A protein surface built from an exposed β-strand edge and a neighbouring acidic helix and loop poses a mixed chemical problem. A binder has to satisfy backbone hydrogen bonds, answer the carboxylates, and cover the small hydrophobic patches between them. Here the surface belonged to a BON domain-containing protein from Streptomyces atratus, and its partner was a 65-residue minibinder.

Target sequence: MHRSALLNAPIRDDAGIREEIESRILAEHFPSARNTIEVTVRNGVVNVSGRIAEADVPRLLAAVEAIDDVTEVVDHLNTVTG

Starting binder: SPDTEILKRVRAPVETIDGERVTVGFLFFRRRGRIKMIARVDARYPGRISVDAIRAEARRQRARL

Co-folded model of the target and the binder:
Amino acid sequence: MHRSALLNAPIRDDAGIREEIESRILAEHFPSARNTIEVTVRNGVVNVSGRIAEADVPRLLAAVEAIDDVTEVVDHLNTVTG
Amino acid sequence: SPDTEILKRVRAPVETIDGERVTVGFLFFRRRGRIKMIARVDARYPGRISVDAIRAEARRQRARL
């Protein structure tokens, strides 16, 4: 296997994408919602569901779609008002 | 952001596993040369619309960009 091919390797698998969302996004920037949000990833498609404050939804979706490996996001979030 | 260009915002019907038609909002945008999509599904239908059904409709809408 040629090392240059590894340096140009394609995008992370679904588990790696899910881990980034849970550890970098939810745990670090949405600590109050991390235990109420469920993230699943299949074929690079991120599905988010569960409870979150309505005001936080745009920031969460922006952080998730900013991941280069993520091409599609399905938002099933249940927004709650304060 | 200056990195993001909105390409299309559309609402389209998607069939639930029970045969009901619900409207899903799709946002298509370009970021760093890649076309990306966000689909928003009404919280009243958790788990009733498969991701595959949403992706199938997204593909139809994307083909019309």
């Amino acid at each position: 296997m040629h090392r240059s091919a590894l340096l140009n390797a394609p995008i992370r698998d679904d588990a790696g994408i899910r881990e980034e969302i849970e550890s970098r996004i939810l745990a670090e920037h949405f600590p109050s919602a991390r235990n109420t949000i469920e993230v699943t990833v299949r074929n690079g498609v991120v599905n988010v569901s569960g409870r979150i404050a309505e005001a936080d939804v745009p920031r969460l979706l922006a952080a998730v779609e900013a991941i280069d490996d993520v091409t599609e996001v399905v938002d099933h979030l249940n927004t709650v008002t304060g | 952001s200056p990195d993001t260009e909105i390409l299309k915002r559309v609402r389209a019907p998607v069939e639930t596993i029970d045969g009901e038609r619900v409207t899903v909002g799709f946002l298509f945008f370009r970021r760093r040369g890649r076309i990306k999509m966000i689909a928003r599904v009404d919280a009243r239908y958790p788990g009733r619309i498969s991701v595959d059904a949403i992706r199938a409709e997204a593909r139809r809408q994307r083909a019309r960009l």

All structures and effects were computed rather than measured, by comparing predicted interfaces.

At the start, the binder's third strand paired with the target's edge, with M37, A39 and V41 making backbone hydrogen bonds to target T71, V73 and D75. Binder K36 bonded to the backbone of target E65, I67 and V70, while binder R32, R40 and R55 formed salt bridges with target D68, D75 and E72, respectively. Each step was built on, and compared with, the best design so far, called the parent sequence.

In step 1, the A43P variant of the binder gained predicted affinity. Alanine in this loop had rested against target N78, whereas proline brushed L77, N78 and T79. Such light contacts explained little, but proline restricts the backbone and may have steadied the loop just beyond the paired strand. A43P was carried forward.

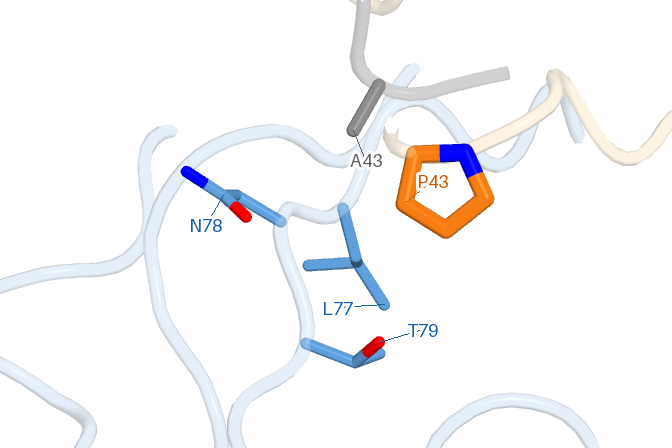
A43P beside target L77, N78 and T79, with the old side chain gray, the new one orange and target residues blue. Throughout, dashed lines are the polar contacts of just the one model drawn; a bond that most other predictions lack is treated as absent in the text.

Had P43Q been adopted in step 2, the target would have been held more weakly, according to the prediction. Glutamine replaced proline's light contacts with a hydrogen bond to target T79. An exposed hydrogen bond competes with water, and this one perhaps could not repay the loss of loop rigidity. Proline stayed.

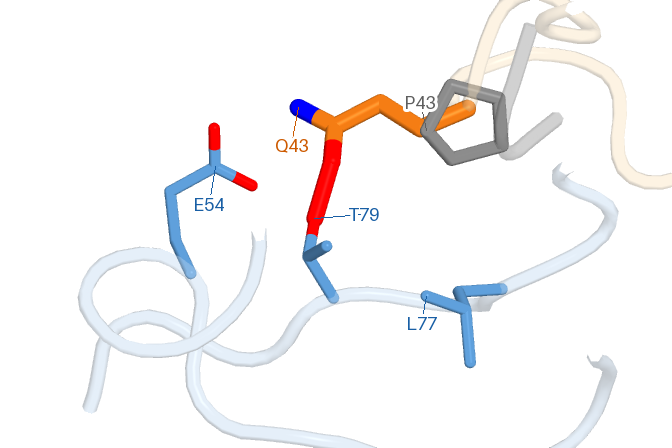
P43Q with target E54, L77 and T79.

Step 3 combined R11E and P46A, giving a predicted affinity gain. Position 11, on the binder's first strand, had no lasting contact with the target before or after. Loop residue 46 had also lacked one, but as alanine it lay against target H76. Binder R40 gained a hydrogen bond to the backbone of target L77, and P43 settled onto target L77 and N78, although binder V51 left target N47. A better-seated loop was plausible, but neither substitution was tested alone. Both entered the parent sequence.

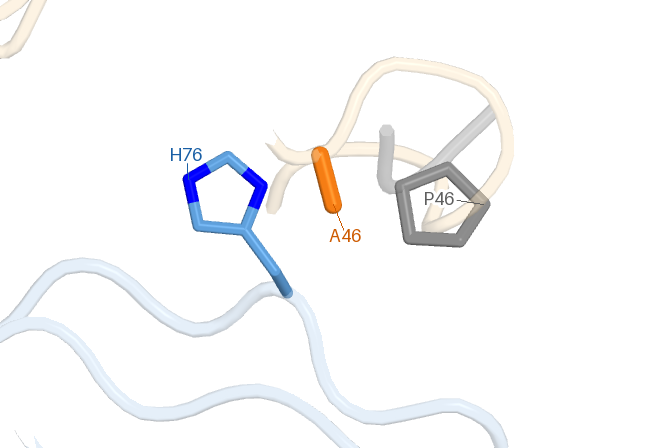
P46A with target H76.

Step 4 was V51L: essentially no change in predicted binding. Both side chains reached from the binder's helix to target V45, so the extra carbon apparently added nothing useful. The parent sequence kept valine.

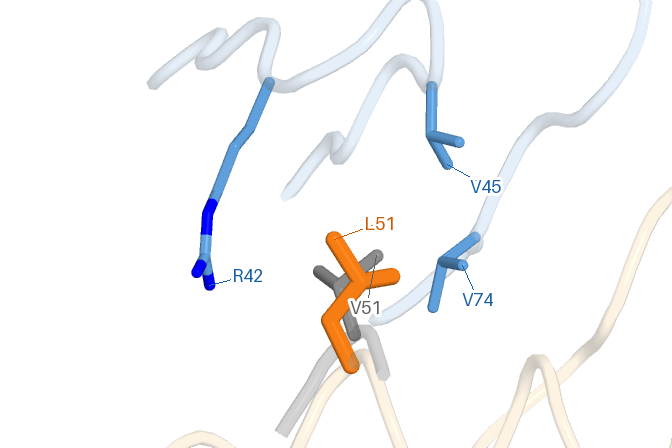
V51L with target R42, V45 and V74.

Once P43Y was introduced in step 5, the modelled interaction weakened. Tyrosine still touched target N78 but gave up proline's contact with L77, and binder R40 lost its hydrogen bond to that residue's backbone. This suggested that the loop's shape mattered more than added side-chain surface. Tyrosine was dropped.

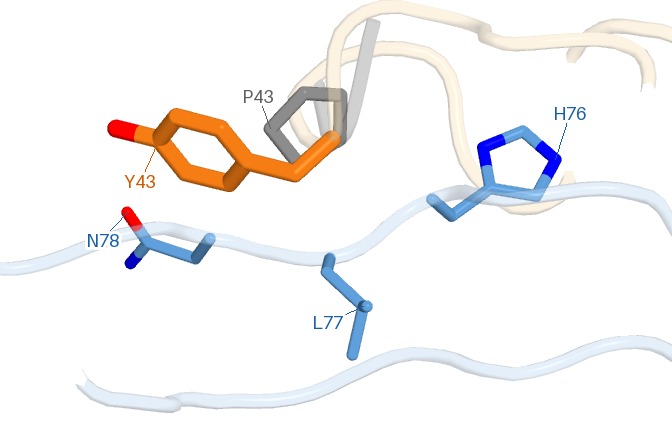
P43Y with target H76, L77 and N78.

In step 6, the variant carrying F29L and P43I lost a great deal of predicted affinity. In the parent sequence, F29 on the second strand had lain against target E65, and P43 against target L77 and N78. The variant could not be placed reliably, so there were no new contacts to read, and this step alone could not assign blame. The pair was discarded.

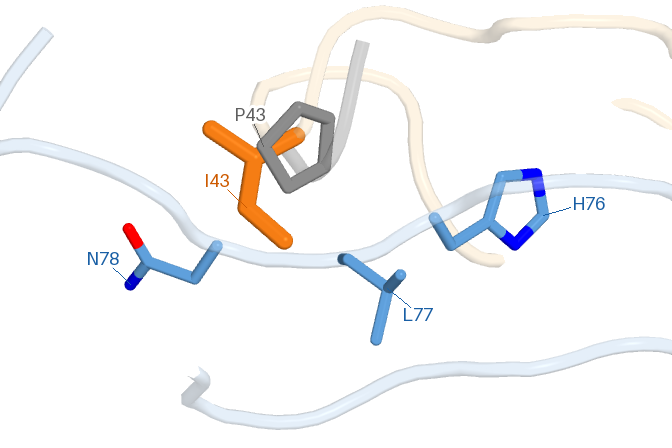
P43I with target H76, L77 and N78.

Had F29Y been adopted in step 7, the predicted hold on the target would have been far weaker. The added hydroxyl turned packing against target E65 into a hydrogen bond, and binder I38 gained contact with target L61 and V73. However, binder R31 lost a salt bridge to E65, and R40 lost its bond to the target L77 backbone. Tyrosine may have competed for the glutamate and shifted the binder, though the contacts did not clearly explain so large a loss. The parent sequence stood.

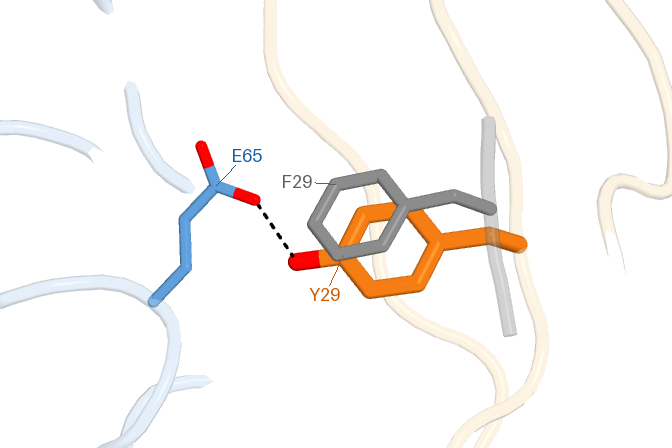
F29Y with target E65.

Step 8 paired I38Y with R40Q and led to a large predicted affinity loss. On the binder's pairing strand, I38 had grazed target V73 and D75, while R40 had bonded to both target D75 and the L77 backbone. No dependable arrangement emerged for the variant. Crowding by the ring and removal of the positive charge were both possible causes, and neither substitution was kept.

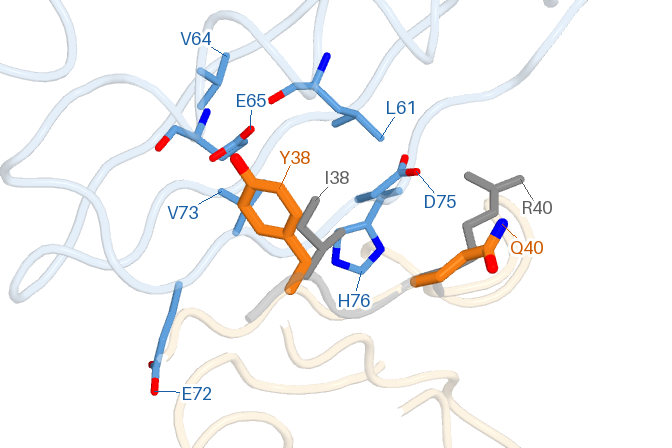
I38Y and R40Q laid onto the parent's pose, with target L61, V64, E65, E72, V73, D75 and H76.

Step 9 was R55F: a much worse binder in the prediction. Phenylalanine on the binder's helix touched target V45 and E72, but could not replace arginine's salt bridge to E72. Binder R40 and P43 also lost their contacts with target L77, and binder V51 moved from target V45 to N47. Covering a carboxylate without a countercharge was probably costly, and arginine remained.

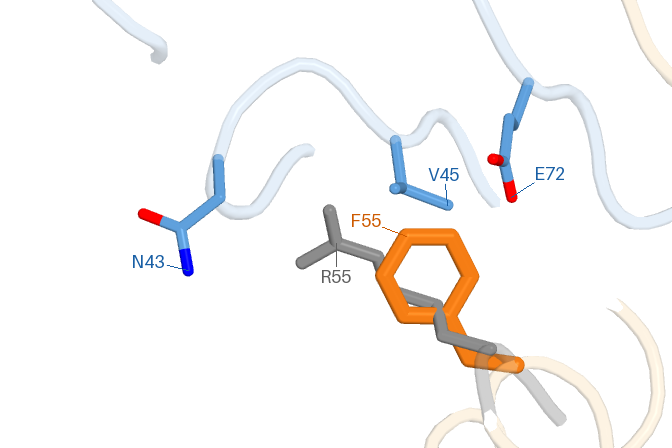
R55F with target N43, V45 and E72.

Once F29L was introduced alone in step 10, the computed interaction strengthened. Leucine only skimmed target E65, where phenylalanine had packed. Binder K36 now lay against E65, binder I38 reached target L61 and V73, and binder R31 lost its salt bridge to E65. F29Y had shared those last two changes, so they could not explain the gain by themselves. The smaller leucine may have allowed closer seating while sparing the bond from R40 to target L77.

F29L joined the parent sequence. Its success also pointed to P43I, alone or in combination, as the trouble in step 6.

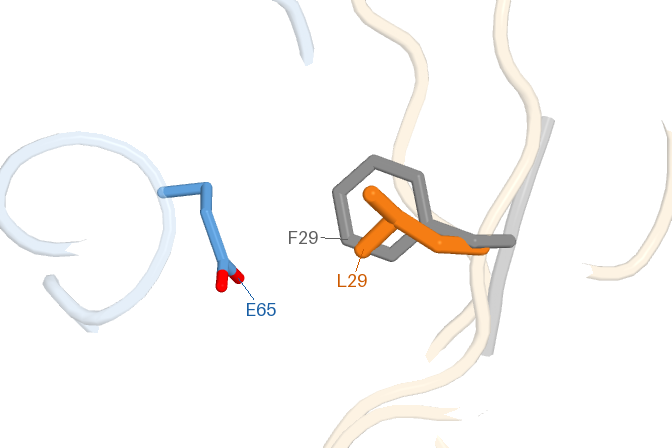
F29L with target E65.

In step 11, the V41A variant lost much of its predicted affinity. Alanine preserved the strand's backbone bond to target D75 but no longer reached H76. Binder K36, I38 and R40 lost contacts with target T71, L61 and L77, respectively. A new salt bridge from binder R34 to target D68 and extra packing by binder V51 did not compensate. Valine's branched side chain favors β-structure, and it probably anchored this end of the strand, so it was retained.

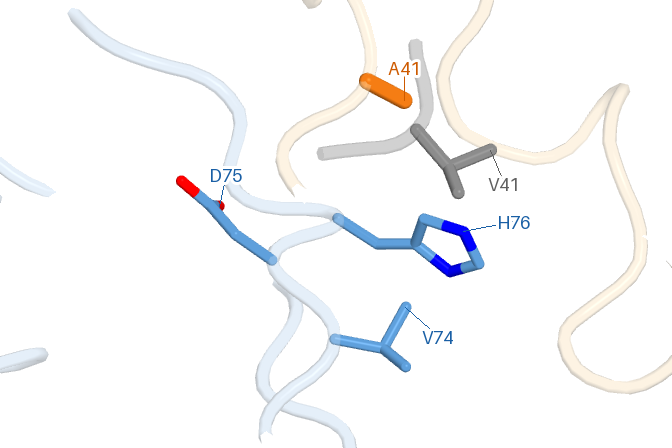
V41A with target V74, D75 and H76.

Had M37N and A39R been adopted in step 12, the expected grip on the target would have been far weaker. Both original residues had paired with the target backbone, and M37 had also leaned on target E72. The variant's position was uncertain. Asparagine is a poor strand former, and arginine may have been hard to accommodate, but their effects could not be separated. Both were set aside.

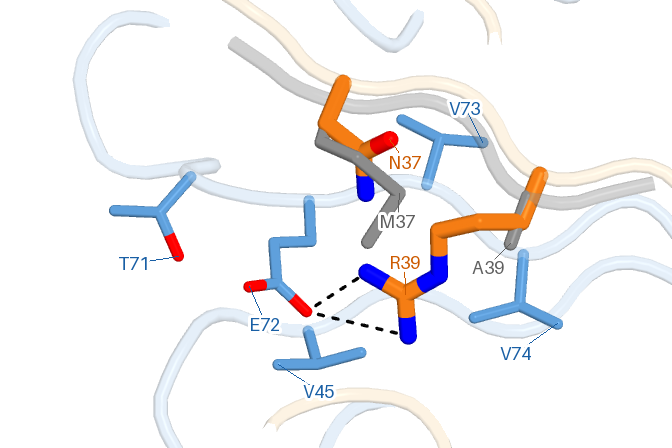
M37N and A39R with target V45, T71, E72, V73 and V74.

Step 13, I38Y with V41T, produced a steep predicted affinity loss. Tyrosine kept isoleucine's contacts with target L61 and V73 and added packing and a hydrogen bond to D75. Threonine kept valine's contacts and added hydrogen bonds to target H76 and the D75 backbone. Binder D52 also gained a salt bridge with target R42. These gains did not explain the outcome, although stripping water from new hydroxyls can cost more than their bonds return. The pair was rejected.

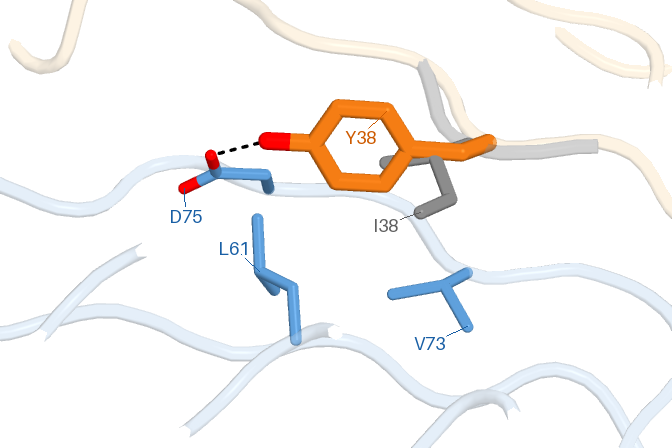
I38Y with target L61, V73 and D75.

Step 14 joined I38V and R40L: a far poorer binder, as modelled. Valine shortened the side chain that had reached target L61 and V73, and leucine could reproduce neither of arginine's polar links to target D75 and L77. With no trustworthy placement, the cause stayed open, though this pair, like that of step 8, removed R40. The parent sequence was unchanged.

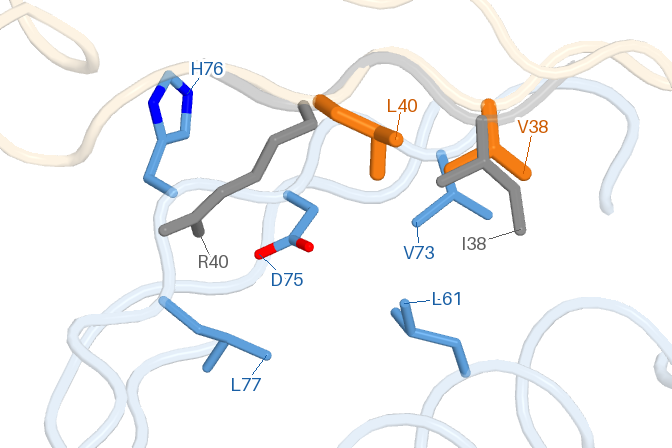
I38V and R40L laid onto the parent's pose, with target L61, V73, D75, H76 and L77.

Once R55K was introduced in step 15, the predicted interaction persisted almost unaltered. Lysine preserved the packing against target V45 and E72 and the salt bridge to E72, while binder T4 gained a hydrogen bond to target E65. Set beside R55F, this suggested that the position needed a positive charge on a long stem. Arginine stayed, since lysine offered no clear advantage.

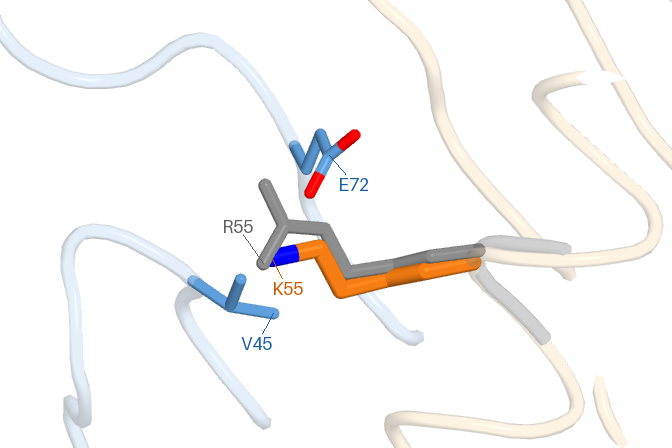
R55K with target V45 and E72.

In step 16, the variant with R34N and I38T lost predicted affinity heavily. On the binder's third strand, R34 had bonded to the backbone of target D68, and I38 had covered target L61 and V73. The variant found no well-defined position. Asparagine gave up reach and charge, while threonine brought a hydroxyl to a hydrophobic patch, and either could have mattered. Neither was carried forward.

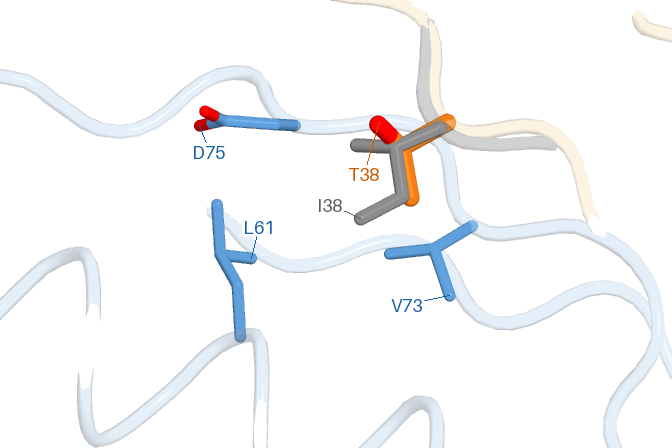
I38T laid onto the parent's pose, with target L61, V73 and D75.

Had I35F and P43K been adopted in step 17, the target would have been held much more weakly, by the prediction. Binder I35, on the third strand, had only brushed target T71, and P43 had rested on target N78. The new complex was too uncertain to interpret. Losing proline had been unfavorable before, but the bulky phenylalanine could also have contributed. Both were dropped.

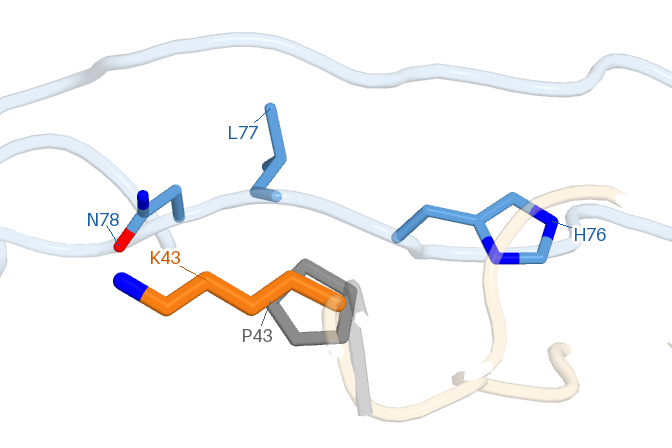
P43K with target H76, L77 and N78.

Step 18 combined R32K and A39M and left predicted affinity about level. Lysine maintained the binder loop's salt bridge with target D68. Methionine kept the backbone bonds to target V73 and D75 and added packing against E72 and V74, but binder I38 and I54 lost contact with target V73 and V74, respectively. The new packing seemed merely to replace the old, and the parent sequence stood.

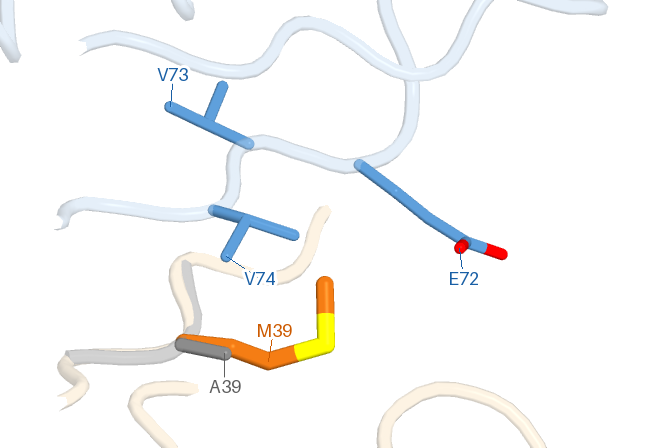
A39M with target E72, V73 and V74.

The best design was therefore the one from step 10, carrying R11E, F29L, A43P and P46A. It was predicted to bind far better than the starting binder, and its interface was modelled with confidence.

Final binder: SPDTEILKRVEAPVETIDGERVTVGFLFLRRRGRIKMIARVDPRYAGRISVDAIRAEARRQRARL

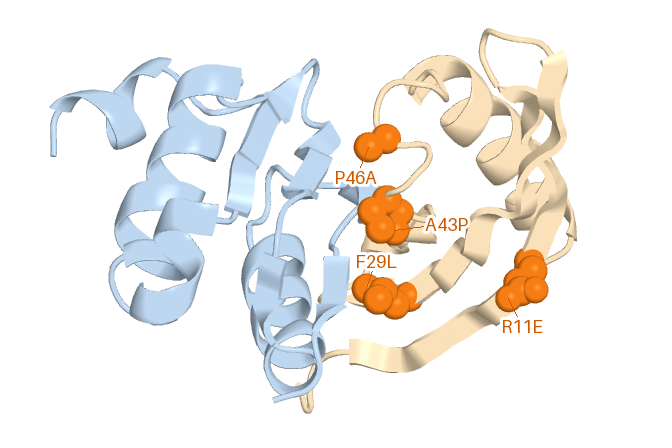
The whole final complex, with the target pale blue, the binder pale orange and side chains that differ from the start as orange spheres.

The predictions favored a binder that paired with the target's strand edge through positions 37, 39 and 41, with valine at 41 against target H76 and isoleucine at 38 against target L61 and V73. Around that strand, the best design placed K36 against the target backbone and positive side chains at 32, 40 and 55 opposite target D68, D75 and E72. Lysine served about as well as arginine at 55. Proline was preferred at 43, leucine outdid the aromatic residues at 29, and alanine at 46 belonged to a favorable pair.

The predictions disfavored shrinking V41, replacing P43, putting tyrosine at 29 or exchanging the charge at 55 for a ring. They also disfavored every variant that altered M37, I38 or R40, although that evidence came only from paired substitutions. Extra side-chain hydrogen bonds were no guarantee of improvement: the favored design combined an intact strand, compact hydrophobic contacts and positive partners for the target's carboxylates.